Client: Which surface does this nanobody cover on its target, a CopG family transcriptional regulator from Chromatiales?

The target sequence is MKLSRTQQKQVNIRLDDETLERLDTCRTELRDQFANIPTRSDVVRMAIEEFLEKRGVGTGRGPTS

The starting nanobody is QVQLVETGGGSVQAGDSLTLSCAASERIDRIDVLGWYRQVPGKEREPVAALFISIGKTNYADSVEGRFTISRDNAKNTMYLRMSSLKPEDTAVYYCAAARGVLGRNPEIYWGQGTQVTVSS

Predicted complex (target, then binder):
Amino acid sequence: MKLSRTQQKQVNIRLDDETLERLDTCRTELRDQFANIPTRSDVVRMAIEEFLEKRGVGTGRGPTS
Amino acid sequence: QVQLVETGGGSVQAGDSLTLSCAASERIDRIDVLGWYRQVPGKEREPVAALFISIGKTNYADSVEGRFTISRDNAKNTMYLRMSSLKPEDTAVYYCAAARGVLGRNPEIYWGQGTQVTVSS
Repeated sequence: MKLSRTQQKQVNIRLDDETLERLDTCRTELRDQFANIPTRSDVVRMAIEEFLEKRGVGTGRGPTS
Repeated sequence: QVQLVETGGGSVQAGDSLTLSCAASERIDRIDVLGWYRQVPGKEREPVAALFISIGKTNYADSVEGRFTISRDNAKNTMYLRMSSLKPEDTAVYYCAAARGVLGRNPEIYWGQGTQVTVSS
């Protein structure tokens, strides 16, 4: 069961057209591999989580081996 | 390297439910995306369901939305595909997959051997 107890906060960023095109290329590759196309927001959120994980600030994944 | 083993396939009748399991040799939390695919002979392998682990989001192919549920159990390093309201069109070999580095330069996708699901009318 999905319940929204802690609401997400919106953050606005500006991206140029070239960056948006590259995001859409990534979304298309992910759709081809992983059912329905992830949104631009999904890809950005994944990228943020990957960055934080690599910096040792992840949500529960171990950053070390 | 991730080793994946599917279990739970079999023959069922239309309208039945079936749960597939996929056990991973490595902790699932190092995997970026977990997925299920299926392939009918003579057709391309198609995605069925995906779990984007870092953001906790699930995606489904339109043909199975509302009937199939992907999930995982971190303690058992296992993911599942619960299939309900099965139709003859769901007959296929089902593969689990795990992908890491999907946003990086060298994405790796690991595939299981596949398990047959056959749905009779």

Consultant: It covers parts of two helices and the loop between them. Target Phe34 sits against binder Val33, Ala50 and Val102, while target Met46 meets binder Phe52, Ile55 and Leu103. Beside this hydrophobic patch, target Asp42 forms a salt bridge with binder Lys57. Numbering runs sequentially along each chain, rather than following an antibody scheme. Every structure and outcome here is a computer prediction, not a measurement.

Client: What does the change F52M do in the nanobody's CDR2?

Consultant: The modelled interface improves greatly, and this mutant becomes the incumbent, the best design so far and the base for further changes. Binder Phe52 rests on target Met46 alone, whereas Met52 also reaches Phe34 and Asp42. The pose shifts: binder Tyr37 moves its hydrogen bond from the backbone of target Gln33 to that of Asp32, and binder Asn59 gains one to the Phe34 backbone. A flexible side chain may settle here more easily than a rigid ring.

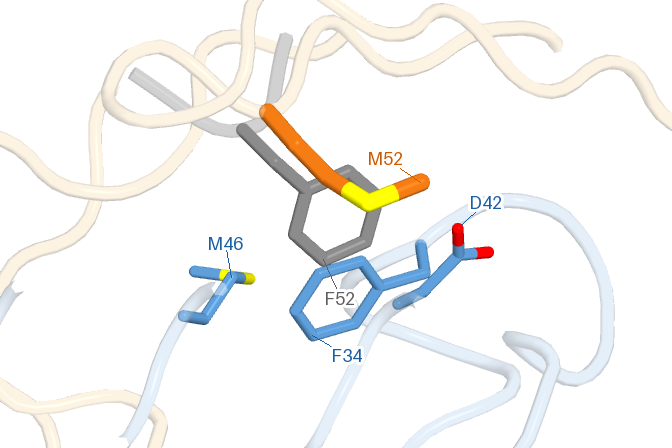
F52M beside target Phe34, Asp42 and Met46, with the old side chain gray, the new one orange and target residues blue. Only one of the repeated predictions is pictured each time, with dashes for its possible hydrogen bonds; only those that persist from model to model count as bonds in the text.

Client: How about R30K in CDR1 with E108T in CDR3?

Consultant: Predicted binding is about the same, so the incumbent stays. Neither position touches the target steadily before or after, which probably explains the indifference.

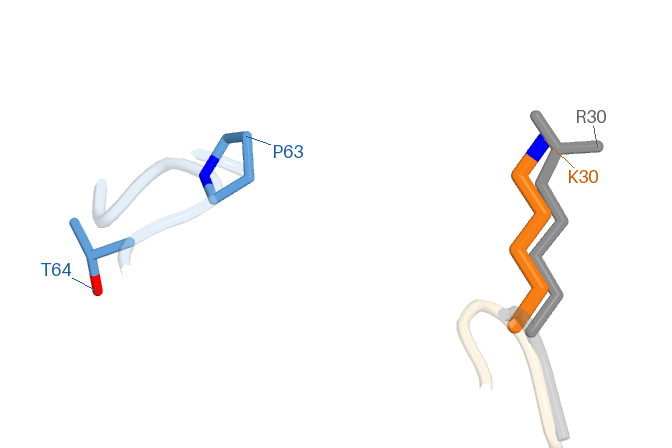
R30K near target Pro63 and Thr64.

Client: And A50V with N59L, both in CDR2?

Consultant: That mutant is predicted to bind more weakly and is set aside. Binder Val50 lies against target Phe34, as alanine does. Leu59 touches target Phe34, Asn36 and Pro38 but cannot make asparagine's hydrogen bond, and the backbone bond between binder Ala61 and target Ala35 disappears. Crowding or lost polar contacts could be responsible, and the two changes cannot be separated.

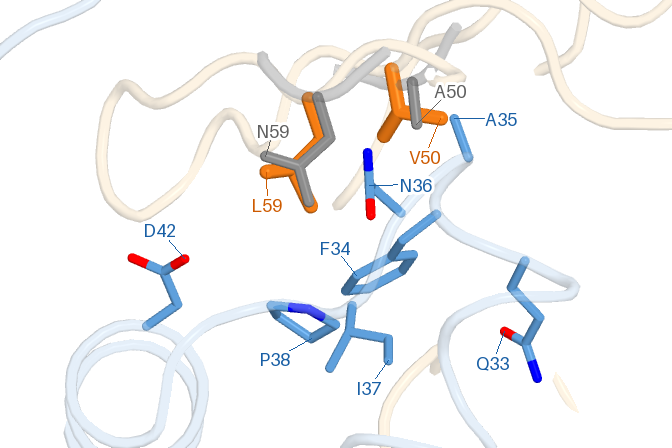
A50V and N59L with target Gln33 through Pro38 and Asp42.

Client: What about I31F in CDR1 with G56D in CDR2?

Consultant: The pair is predicted to stabilize the complex, giving a new incumbent. Neither original residue has a steady contact. Now binder Phe31 brushes Gly62 and Pro63 in the target's tail, and binder Asp56 grazes target Arg5 and Arg61, whose charge complements its own. Binder Asp29 also gains a backbone hydrogen bond with Gly62, and binder Asp32 settles against Pro63. Engaging the tail may help, though neither change can take the credit alone.

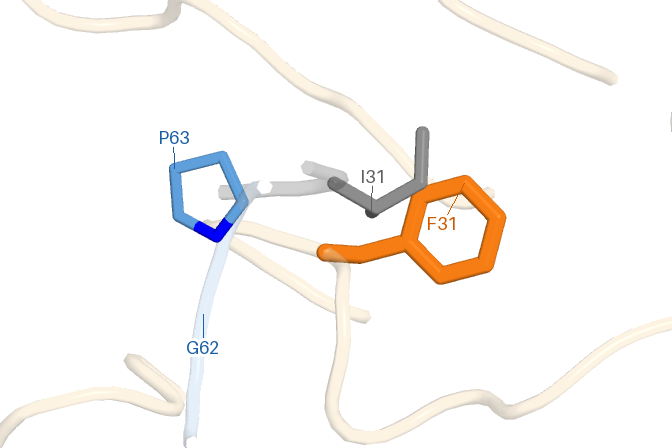
I31F beside target Gly62 and Pro63.

Client: What happens with A99I in CDR3?

Consultant: This mutant is expected to be a stronger binder and takes over as incumbent. In the shifted pose, binder Ala99 has no steady partner, while isoleucine reaches target Gln33. The larger hydrophobic side chain plausibly fills a gap there.

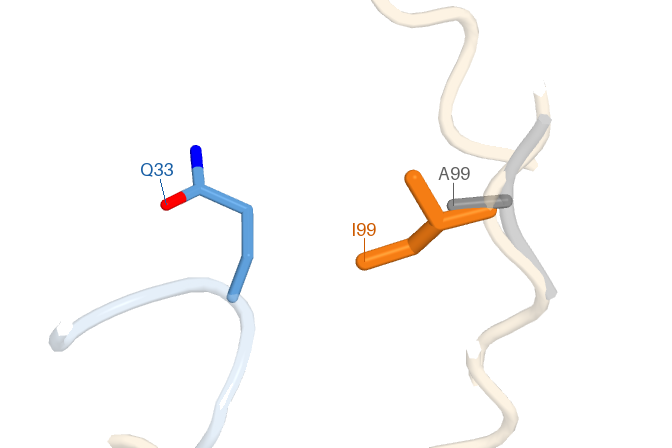
A99I next to target Gln33.

Client: How does R100Q with L103I fare, also in CDR3?

Consultant: The modelled interface deteriorates sharply, and both changes are dropped. Binder Gln100 keeps arginine's contact with target Pro63. Ile103 still touches target Met46 but trades Ala47 for Glu50, and binder Asp29 loses its backbone bond to Gly62. Isoleucine branches closer to the backbone than leucine and may fit this helix poorly, but the pairing leaves the cause open.

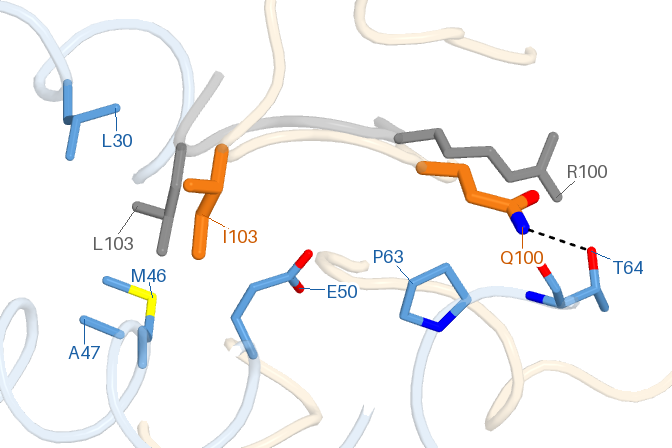
R100Q and L103I with target Met46, Ala47, Glu50 and Pro63.

Client: What does I53W do in CDR2?

Consultant: It is predicted to destabilize the complex severely, so the incumbent stands. Both isoleucine and tryptophan lie against target Arg61, so the contacts do not explain the drop. The bulky ring may be hard for the binder's loop to accommodate.

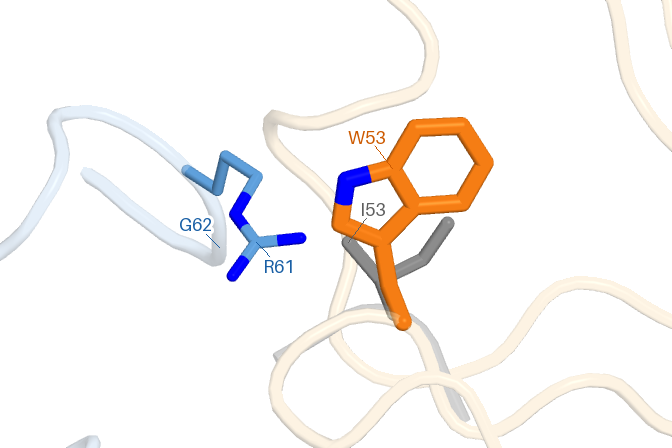
I53W near target Arg61 and Gly62.

Client: And F31G with V33I in CDR1?

Consultant: The modelled interface is about as good as before, and the incumbent remains. Binder Ile33 meets target Phe34 as valine does. Gly31 replaces the ring's light touch on the tail with a backbone hydrogen bond to target Arg61, while binder Asp29, Arg30 and Asp32 lose their tail contacts. Those seem dispensable, unless gains and losses cancel.

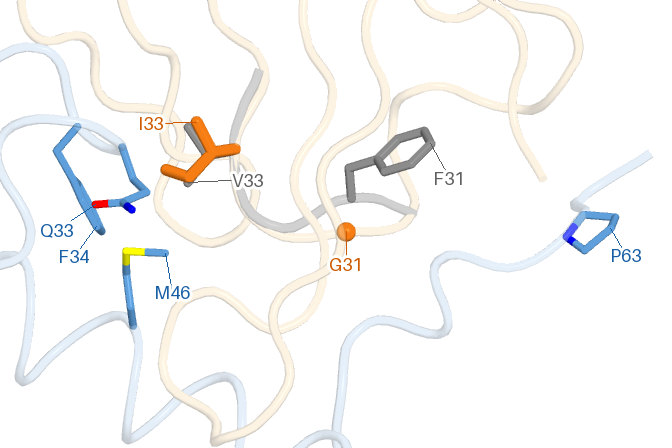
F31G and V33I with target Gln33, Phe34, Met46 and Pro63.

Client: What about I53V?

Consultant: Predicted binding holds steady, and the incumbent keeps its isoleucine. The shorter valine only skims target Arg61 and Gly62, and binder Arg30 loses its hydrogen bond to target Thr64. A compact branched side chain seems sufficient, even without close packing on Arg61.

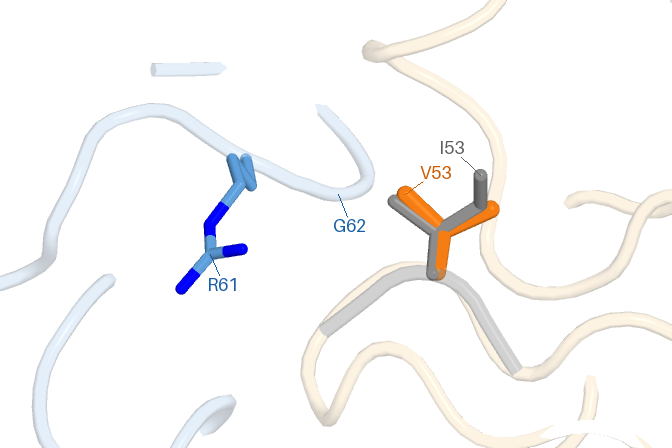
I53V beside target Arg61 and Gly62.

Client: What comes of G104T in CDR3?

Consultant: The predicted stability of the complex is essentially unchanged, so glycine stays. Neither residue has a lasting target contact, and the loop apparently has room for a small side chain.

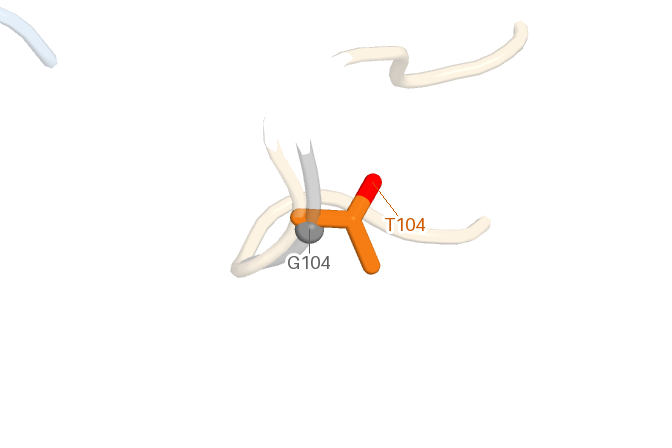
G104T, with no target residue close enough to be drawn.

Client: And V102N in the same loop?

Consultant: A weaker binder is expected, and the incumbent is kept. Binder Val102 packs against target Gln33 and Phe34, but asparagine retains only Phe34. Neighboring Leu103 also loses target Ala47, and binder Ile53 and Arg30 lose their tail contacts. A polar amide is probably a poor match for this hydrophobic patch.

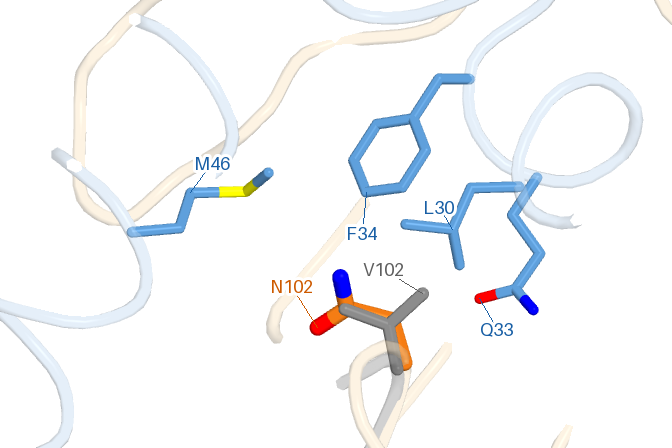
V102N among target Leu30, Gln33, Phe34 and Met46.

Client: How does D56Q turn out?

Consultant: It is predicted to bind about as tightly, leaving the incumbent in place. Binder Asp56 just grazes target Arg5, and glutamine instead grazes Arg61. Since a neutral side chain does as well, the negative charge appears unnecessary.

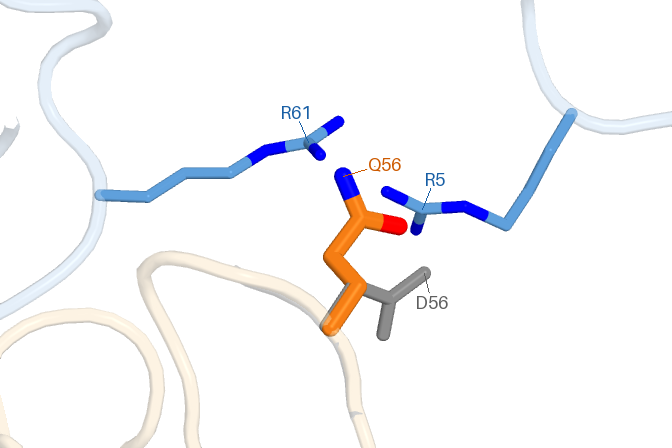
D56Q with target Arg5 and Arg61.

Client: What does N59Y do?

Consultant: The modelled interface neither improves nor deteriorates appreciably, so asparagine stays. Tyrosine gives up the hydrogen bond to the backbone of target Phe34, but packs against Phe34, Pro38 and Asp42 and bonds to Asp42. Meanwhile binder Met52 loses Asp42, and binder Ala61 loses its backbone bond to target Ala35. It looks like an even trade.

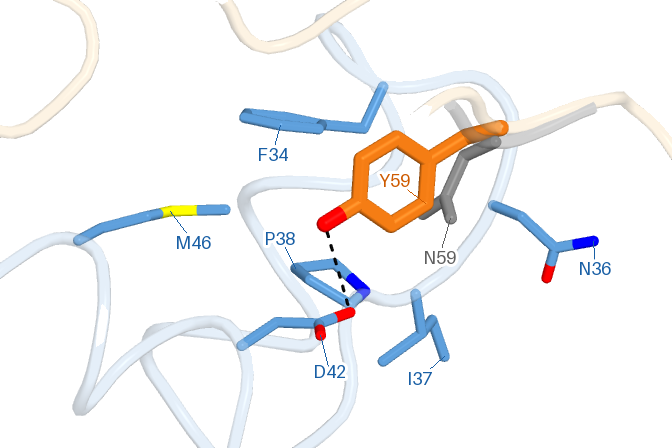
N59Y with target Phe34, Pro38, Asp42 and Met46.

Client: And I53P together with N59Y?

Consultant: This mutant is predicted to bind far more weakly and is discarded. Binder Tyr59 makes the same contacts as it does alone, but Pro53 leaves target Arg61, and binder Ile55 loses target Met46. Because N59Y alone is neutral, proline is the likely cause, at least in this pairing. Its constrained backbone may distort CDR2.

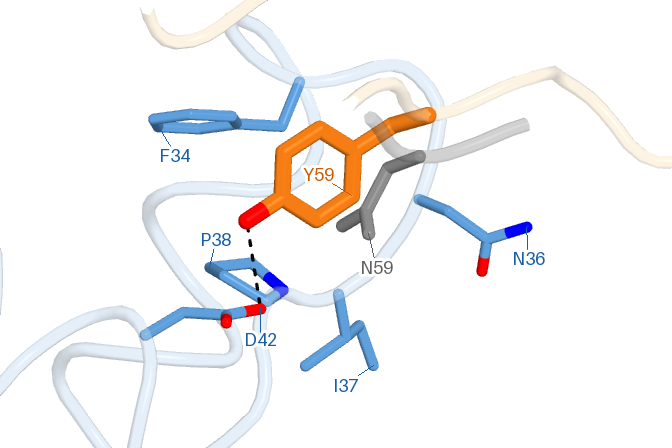
N59Y with target Phe34, Asn36, Ile37, Pro38 and Asp42.

Client: What about F31L?

Consultant: Expected binding is much the same, and the incumbent holds. Leucine brushes target Gly62 and Pro63 just as phenylalanine does, while binder Arg30 rests on Thr64 instead of hydrogen bonding to it. Such a glancing contact does not seem to need an aromatic ring.

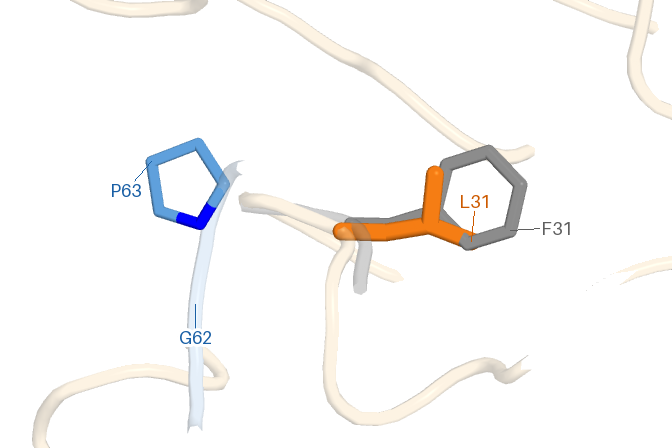
F31L beside target Gly62 and Pro63.

Client: What happens with M52F, restoring the original residue?

Consultant: The modelled interface deteriorates, so methionine is retained. In this setting both side chains touch target Phe34, Asp42 and Met46. Only the bond from binder Arg30 to target Thr64 goes, and neutral mutants lose that too. Methionine's advantage therefore probably lies in how it fits, rather than in which residues it reaches.

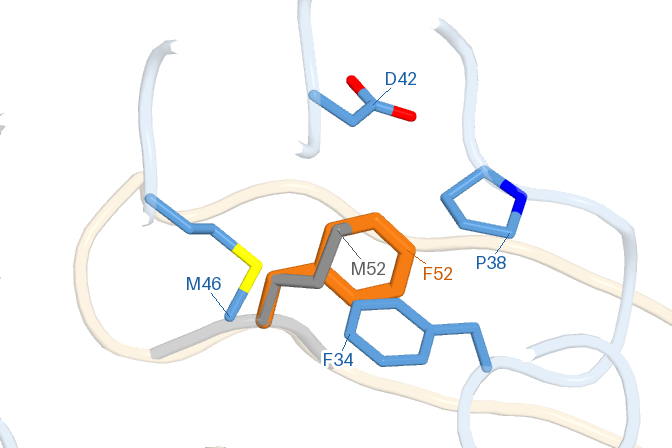
M52F with target Phe34, Pro38, Asp42 and Met46.

Client: How about R100T?

Consultant: Predicted binding stays level, and the incumbent is unchanged. Threonine lacks arginine's contact with target Pro63, and binder Asp29, Arg30 and Asp32 also release the tail. That tolerance casts suspicion on L103I in the earlier R100Q pairing, though glutamine and threonine need not behave alike.

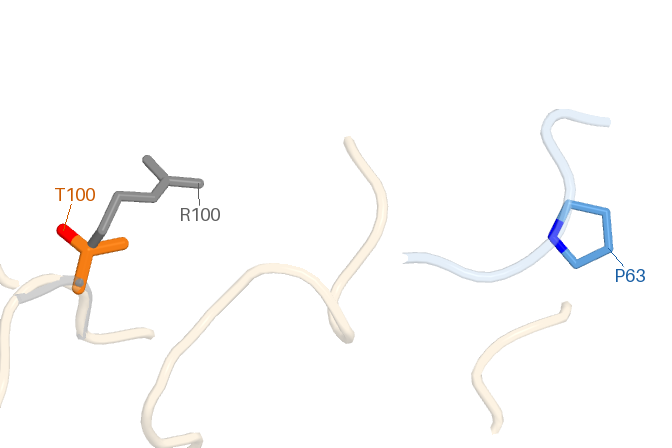
R100T near target Pro63.

Client: And I55T in CDR2?

Consultant: It is predicted to destabilize the complex and is not adopted. Binder Ile55 spans target Asp42, Arg45 and Met46, whereas threonine hardly reaches Arg45. Binder Ser54 also loses target Glu49, and binder Asp32 loses Pro63. The smaller, polar side chain probably covers too little of the helix.

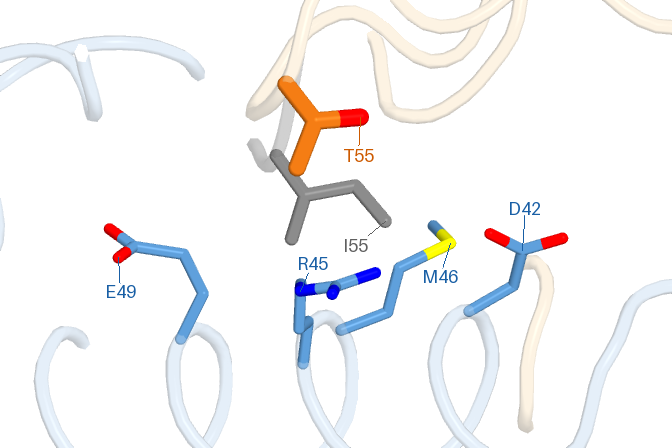
I55T with target Asp42, Arg45, Met46 and Glu49.

Client: Which design comes out best overall?

Consultant: The incumbent carrying F52M, I31F, G56D and A99I. It is predicted to bind far more tightly than the starting nanobody, and its interface is modelled with confidence.

Its sequence is QVQLVETGGGSVQAGDSLTLSCAASERIDRFDVLGWYRQVPGKEREPVAALMISIDKTNYADSVEGRFTISRDNAKNTMYLRMSSLKPEDTAVYYCAAIRGVLGRNPEIYWGQGTQVTVSS

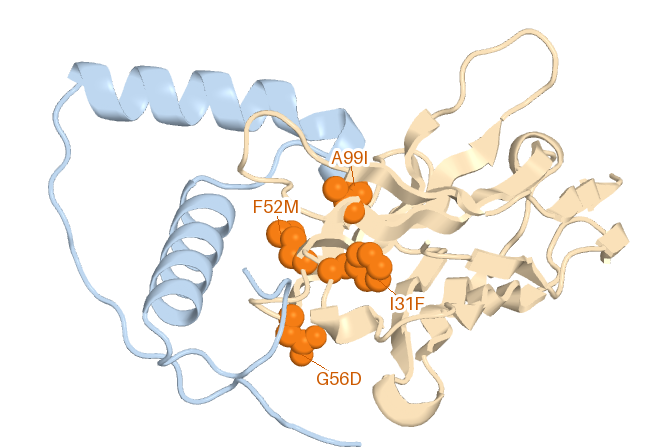
The whole final complex, with the target pale blue, the binder pale orange and side chains that differ from the start as orange spheres.

Client: So what does this target want from a binder?

Consultant: The predictions favor well-fitted aliphatic side chains around target Phe34 and Met46. On the binder, that means flexible methionine at 52, isoleucine at 55 along the helix, isoleucine at 99 against Gln33, and valine at 102 against Gln33 and Phe34. Leucine at 103 and alanine at 50 are worth keeping, though the evidence comes only from paired changes.

Around that core, the best model retains the salt bridge from binder Lys57 to target Asp42, and hydrogen bonds from binder Tyr37, Tyr60, Ala61 and Asp62 to target Asp32, Ala35 and Asn36. None of those binder residues is varied. Binder position 59 accepts asparagine or tyrosine, both able to hydrogen bond. Contacts with the target's tail appear less important, and binder positions 31, 56, 100 and 104 allow some variety.

The predictions favor keeping a compact branched residue at binder position 53, and avoiding tryptophan or proline there, phenylalanine at 52, and small polar replacements at 55 and 102.